Interviewer: The target is an ANTAR domain protein from Butyrivibrio: MENVVVVFPKLDDGNKIKAVLVKNGINVDYVCTSGAQALEYVNKLNEGIVVCSYRFTDMYYTQLKEDLPDGFEMLLVASKGHWLDGEDTHIIKIGTPLKIFDLLNTVHMMFEAQTRRRKKDRVVPKFRTEEDRKVIKEAKSVLMDRNNMSESEAHAYLQKCSMDSGNSLVETAGMVICLYRC

The starting design is a 65-residue minibinder: QTLEELFEEFLEALQQARSEREFRRIMEYYMREMRRRFPSRESFLRMLEEFLRYYRYFRRRFFRQ

The predicted pose of the binder on its target:
Amino acid sequence: MENVVVVFPKLDDGNKIKAVLVKNGINVDYVCTSGAQALEYVNKLNEGIVVCSYRFTDMYYTQLKEDLPDGFEMLLVASKGHWLDGEDTHIIKIGTPLKIFDLLNTVHMMFEAQTRRRKKDRVVPKFRTEEDRKVIKEAKSVLMDRNNMSESEAHAYLQKCSMDSGNSLVETAGMVICLYRC
Amino acid sequence: QTLEELFEEFLEALQQARSEREFRRIMEYYMREMRRRFPSRESFLRMLEEFLRYYRYFRRRFFRQ
């Protein structure tokens, strides 16, 4: 839900950032020293924040930003002399020396913004592929037949289960089918 | 054995799982046993909600390595 990947070329610096965040109730999923590692880790997560320096063992933050998947936003911690990007890259920046208050406030603001976007997307759900639509349709049929629901009731129930459990609508539908076939 | 007791047994088994494959095998076993022993409409929805509650948690656990 609130995921953080920390990327600094010196592991000690990344661990200090992690310690501050964790001490203040913010989970840190991974700490690493390279952009390649960071990309591997963010692809295991669905959304979150990358907190990073201007460069790593293998690349600059601008290269990492270009390759970040949707759902990940970047927080750069670096002096102004190291700000390589223009204003239109949508990278949030904190200067050095780092003030803990600024780090915490900024991370909280970034998570709050992600939460607002997630709620907006839930209001207008979208199917992603034809296979996904078939799975959801089959799960609705199971609920309609076994639990005497209307199509609209089955759809609403799947959405509620998805929201309550934190699983996607397709994953929720898949569970219905698996439990039914057992 | 009640449905709640069977879920407690399921949770204990999940704590011993060492891989995603082992997790899936345990899930499928307990889905089959619970479905067989508790065939009512109310039990089906109850089971669904509980399995969903644990699925994401345990799935994330195995993908965080």
């Amino acid at each position: 839900m609130e995921n953080v990947v920390v990327v600094f070329p010196k592991l000690d610096d990344g661990n200090k950032i992690k310690a501050v965040l964790v001490k203040n109730g913010i989970n840190v999923d991974y700490v690493c020293t390279s952009g390649a590692q960071a990309l591997e880790y963010v692809n295991k997560l669905n959304e979150g924040i990358v907190v990073c320096s201007y460069r790593f063992t293998d690349m600059y933050y601008t290269q990492l930003k270009e390759d970040l998947p949707d759902g990940f936003e970047m927080l750069l911690v670096a002096s102004k002399g190291h700000w390589l990007d223009g204003e239109d890259t949508h990278i949030i920046k904190i200067g050095t020396p780092l003030k803990i208050f600024d780090l915490l406030n900024t991370v909280h603001m970034m998570f709050e913004a992600q939460t607002r976007r997630r709620k907006k997307d839930r209001v207008v759900p979208k199917f992603r592929t034809e296979e996904d639509r078939k799975v959801i349709k089959e799960a609705k049929s199971v609920l309609m037949d076994r639990n005497n629901m209307s199509e609209s009731e089955a759809h609403a129930y799947l959405q509620k289960c998805s929201m309550d459990s934190g699983n996607s609508l397709v994953e929720t539908a898949g569970m219905v089918i698996c439990l039914y076939r057992c | 054995q009640t449905l709640e007791e069977l879920f407690e047994e399921f949770l204990e088994a999940l704590q011993q799982a060492r891989s995603e494959r082992e997790f899936r095998r345990i899930m499928e076993y307990y889905m089959r046993e619970m479905r067989r022993r508790f065939p009512s409409r109310e039990s089906f929805l109850r089971m669904l909600e509980e399995f969903l509650r644990y699925y994401r948690y345990f799935r994330r656990r195995f993908f965080r390595q």

Where do they meet?

Designer: Binder helices 2 and 3 cover a hydrophobic patch around target M175, V176 and L179, bordered by R146, N147, Y157, N167 and E171. All structures and binding effects here are computed, not measured.

Interviewer: What does R35->Y do? This helix 2 arginine hydrogen-bonds to the backbone of target L179 and touches C182, but lies near the positive R146.

Designer: Predicted binding is greatly reduced, and no reliable pose emerges. The backbone bond may be worth more than relief from charge repulsion.

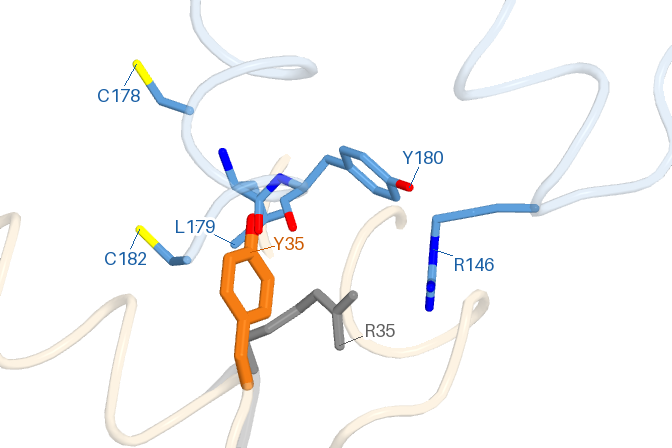
R35->Y is overlaid near target R146, L179 and C182, with the old side chain gray, the new orange and target residues blue. Only one of the repeated predictions is pictured each time, with dashes for its possible hydrogen bonds; only those that persist from model to model count as bonds in the text.

Interviewer: And L45->K, where helix 3 rests against target N147, M149 and Y157?

Designer: It is predicted to impair binding. Lysine keeps those neighbors, but the binder shifts and its F44 leaves target R146. Partly burying a charge is probably costly.

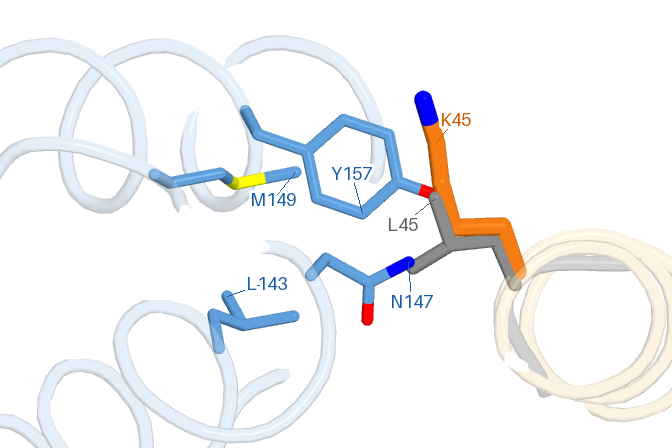
L45->K is shown with target N147, M149 and Y157.

Interviewer: R53->H changes a helix 3 residue that only grazes target S165. What happens?

Designer: Predicted binding is reduced. Histidine grazes the same serine and the pose shifts; the contacts offer no clear explanation.

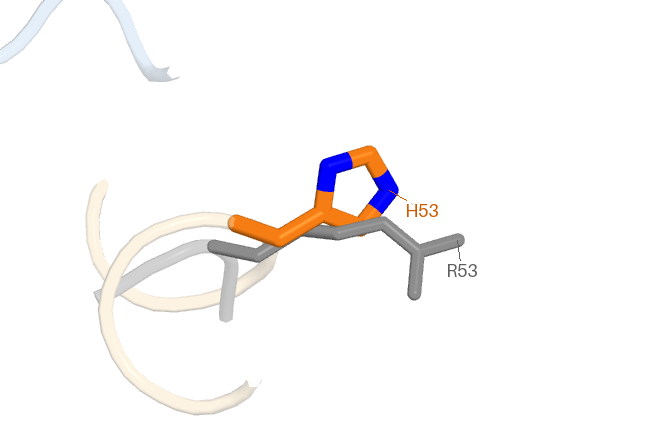
R53->H is shown with no target residue close enough to draw.

Interviewer: What about P39->G/R59->D? The loop proline's backbone hydrogen-bonds to target R146, and R59 in helix 3 pairs with target E171.

Designer: Predicted binding is sharply reduced, leaving the binder's placement uncertain. Aspartate could repel target E171 and glycine could loosen the loop, but their effects cannot be separated.

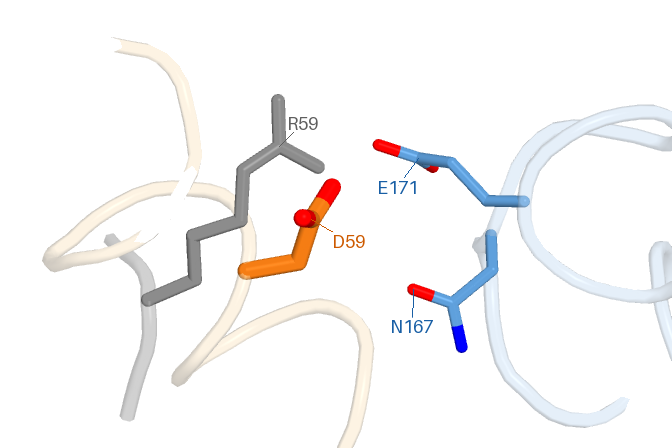
R59->D is overlaid beside target N167 and E171.

Interviewer: How does L45->Y fare against target N147, M149 and Y157?

Designer: It is predicted to impair binding severely. Tyrosine adds a hydrogen bond to target N147, but the binder moves, losing backbone bonds from its P39 and R41. The ring may be too bulky here.

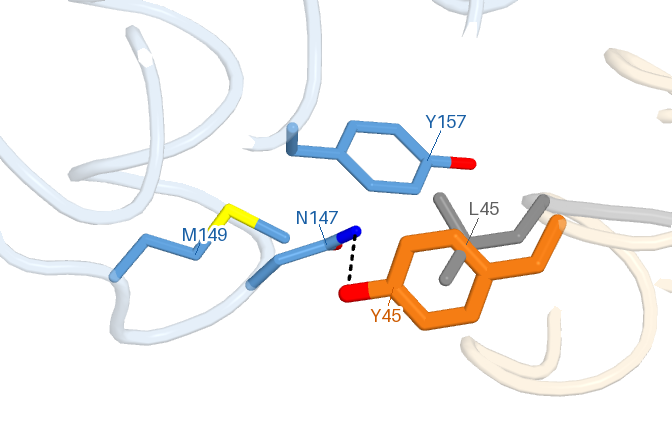
L45->Y is shown among target N147, M149 and Y157.

Interviewer: Consider R35->S/L48->F. R35 bonds to target L179, while L48 in helix 3 nestles against target Y157, M175 and V176.

Designer: Predicted binding is greatly reduced, without a dependable pose. Serine probably cannot reach the target backbone, and phenylalanine may crowd leucine's space. Either could be responsible.

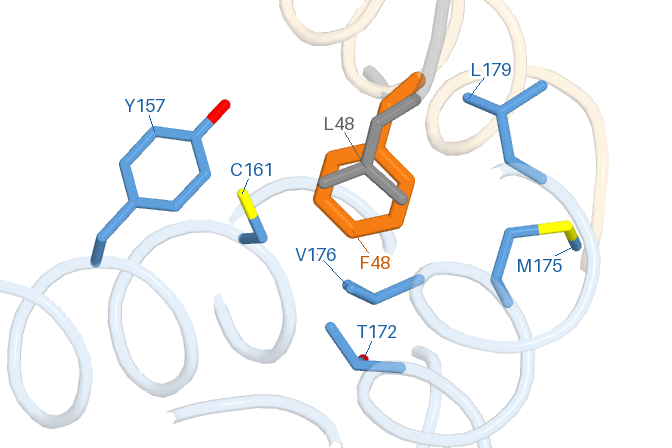
L48->F is overlaid near target Y157, M175 and V176.

Interviewer: And F51->Q, at the helix 3 ring lying on target M175 and L179?

Designer: This mutation is predicted to impair binding strongly, and no trustworthy pose results. A polar amide is presumably a poor partner for those two hydrophobic side chains.

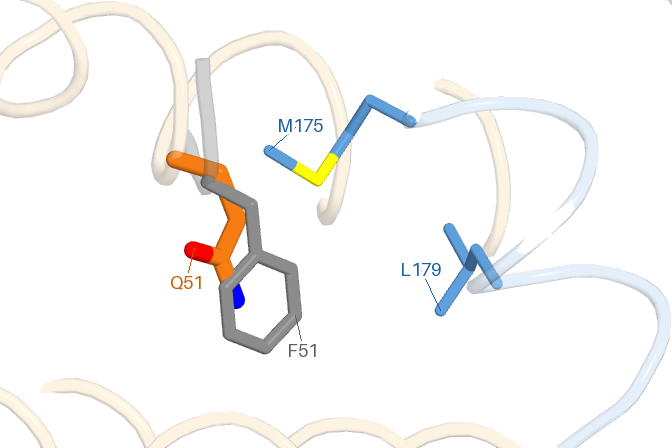
F51->Q is overlaid beside target M175 and L179.

Interviewer: What of M31->Y/L52->M? M31 in helix 2 contacts target M175, C178, L179 and C182; L52 in helix 3 contacts target C161, N167, T172 and M175.

Designer: Predicted binding is much reduced, and the arrangement becomes uncertain. Both replacements can pack against nonpolar surfaces, so the problem may be shape, at either position.

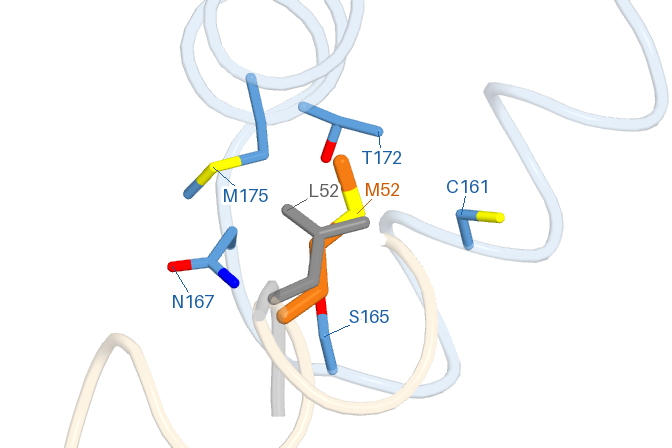
L52->M is overlaid among target C161, N167, T172 and M175.

Interviewer: L52->F/R64->H changes that same leucine, plus a loop arginine with no lasting target contact. How does it compare?

Designer: The pair is predicted to impair binding greatly, with no reliable placement. Crowding around target C161 and T172 is plausible, though the histidine could contribute.

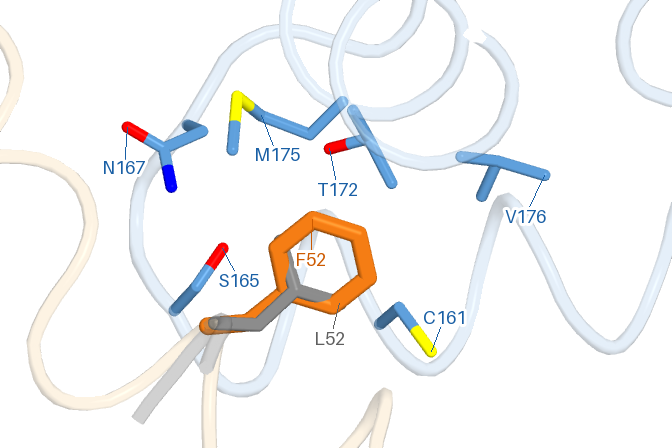
L52->F is shown with target C161, N167, T172 and M175.

Interviewer: What about L11->F/R59->K? L11 in helix 1 has no lasting target contact, and R59 pairs with target E171.

Designer: Predicted binding is greatly improved, making this variant the incumbent, the design that further mutations build on. F11 reaches a second hydrophobic patch, target I100, F101 and L104. K59 keeps the salt bridge and hydrogen-bonds to target N167. Binder E4 and R53 gain salt bridges to target K99 and D102, respectively, while binder P39 loses its backbone bond. The broader interface probably helps, though neither mutation is tested alone.

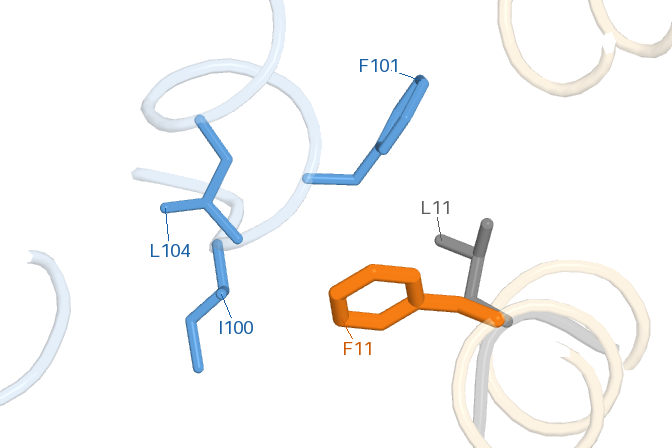
L11->F is shown with target I100, F101 and L104.

Interviewer: And R41->P, at the start of helix 3? The arginine touches and hydrogen-bonds to target R146 and N147.

Designer: It is predicted to improve binding, and joins F11 and K59 in the incumbent. Only the backbone bond to target N147 remains. Proline often suits a helix's first turn, and removing positive charge near target R146 may also help.

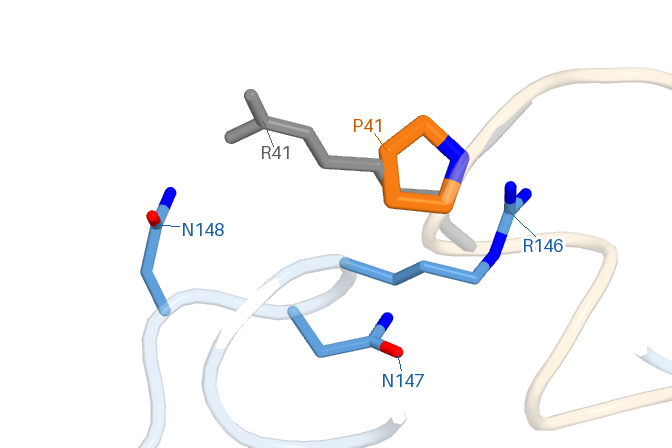
R41->P is shown beside target R146, N147 and N148.

Interviewer: Take K59->E/R60->K in helix 3. K59 engages target N167 and E171, while R60 has no regular target partner.

Designer: Predicted binding is sharply reduced. The pose shifts, and neither new residue holds a target contact. Repulsion from target E171 would fit both this and the aspartate variant, although each carries a second mutation.

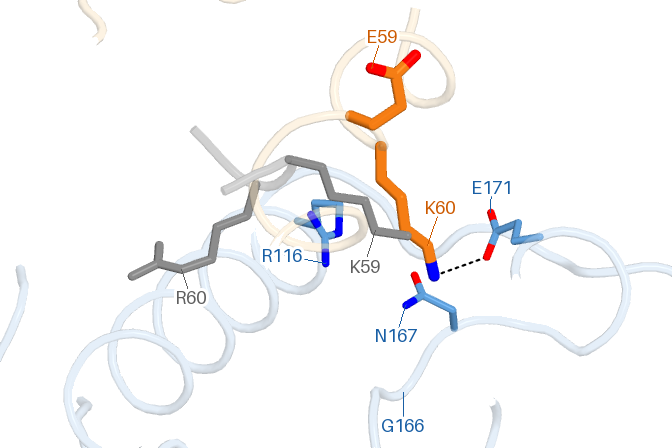
K59->E/R60->K is shown with target R116, G166, N167 and E171.

Interviewer: What does F11->V do, where the incumbent's ring meets target I100 and F101?

Designer: It is predicted to impair binding severely. Valine makes no lasting contact, and binder K59 loses its bond to target N167. Since leucine also lacks contact here, reach seems to matter as well as hydrophobicity.

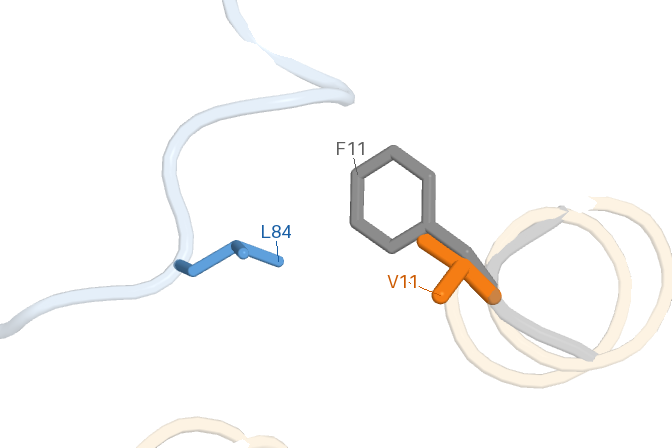
F11->V is shown with target L84.

Interviewer: And F44->W? This helix 3 phenylalanine sits among target V142, R146, V176, L179 and Y180.

Designer: Predicted binding is greatly reduced. Tryptophan gains a hydrogen bond to target N147 but loses V142 and V176, suggesting that the larger ring cannot sit as deeply.

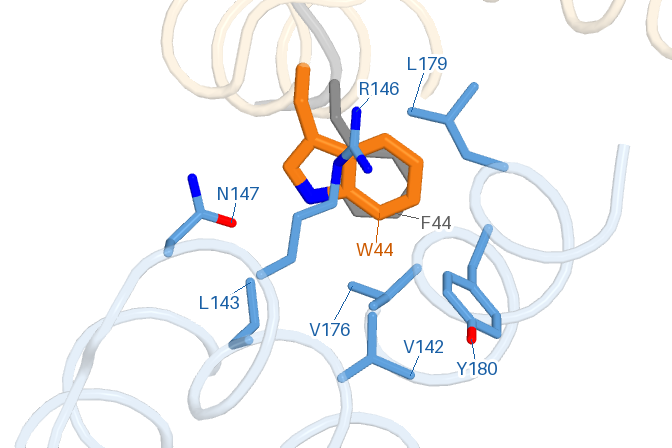
F44->W is shown among target V142, R146, N147, V176, L179 and Y180.

Interviewer: How about P39->K/Y57->H? The loop proline now just brushes target R146; Y57 in helix 3 lies against target F101, L104, N105 and H108.

Designer: Together they are predicted to impair binding. Lysine still only brushes target R146, while histidine loses the tyrosine's contacts. That loss is the likelier cause, despite a new salt bridge from binder R60 to target E2.

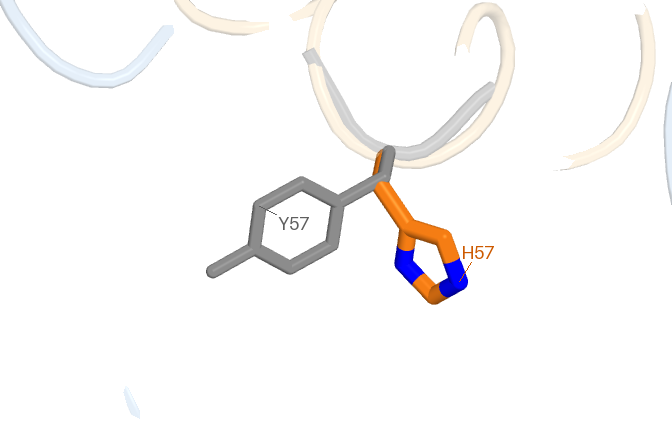
Y57->H is shown with no target residue within drawing range.

Interviewer: What happens with E42->D/L48->R? In helix 3, E42 skims target N147, and L48 contacts target Y157, M175 and V176.

Designer: Predicted binding is heavily reduced. The binder adopts a different pose, with neither new residue steadily touching the target. A charge in the hydrophobic center is the main suspect, though it is not isolated.

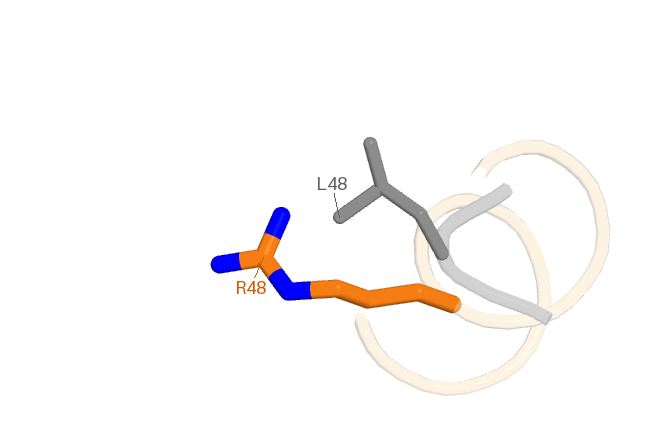
L48->R is shown with no target residue near enough to include.

Interviewer: And M31->A/S40->G? M31 spans target M175, C178, L179 and C182, while the loop serine grazes target R146.

Designer: This variant is predicted to impair binding. Alanine reaches only target C182, and glycine still grazes R146. Lost packing, a looser loop or both could explain it.

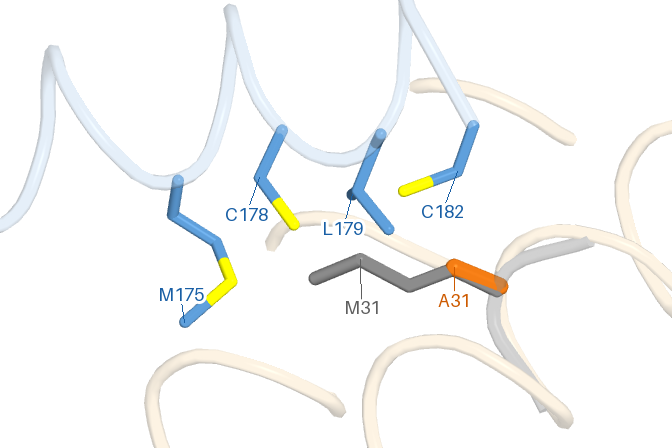
M31->A is shown with target M175, C178, L179 and C182.

Interviewer: Which design is best overall?

Designer: The one carrying L11->F/R41->P/R59->K, with predicted binding greatly improved over the start: QTLEELFEEFFEALQQARSEREFRRIMEYYMREMRRRFPSPESFLRMLEEFLRYYRYFKRRFFRQ

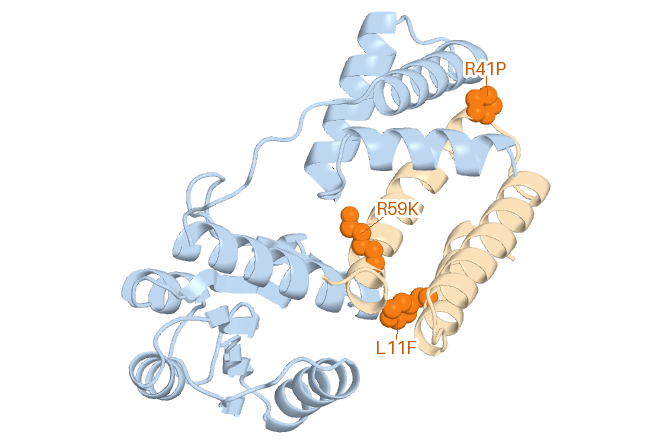
The final complex shows the target in pale blue, the binder in pale orange, and binder F11, P41 and K59 as orange spheres.

Interviewer: So what does this target want from a binder?

Designer: The predictions favor a closely fitted hydrophobic center: binder M31, F44, L48, F51 and L52 around target M175, V176 and L179, with binder L45 alongside. They also favor aromatic side chains at binder positions 11 and 57, reaching the patch around target F101. At the edges, they favor binder R35 bonding to the target backbone, proline at 41, and a positive residue at 59 facing target E171.

They disfavor larger rings at binder positions 44 and 45, lysine at 45, a polar replacement at 51 and a short side chain at 11. Paired mutations also suggest avoiding bulk or charge at 48, reshaping 31 or 52, and acids at 59. In these models, an extra hydrogen bond does not appear to make up for a disturbed fit.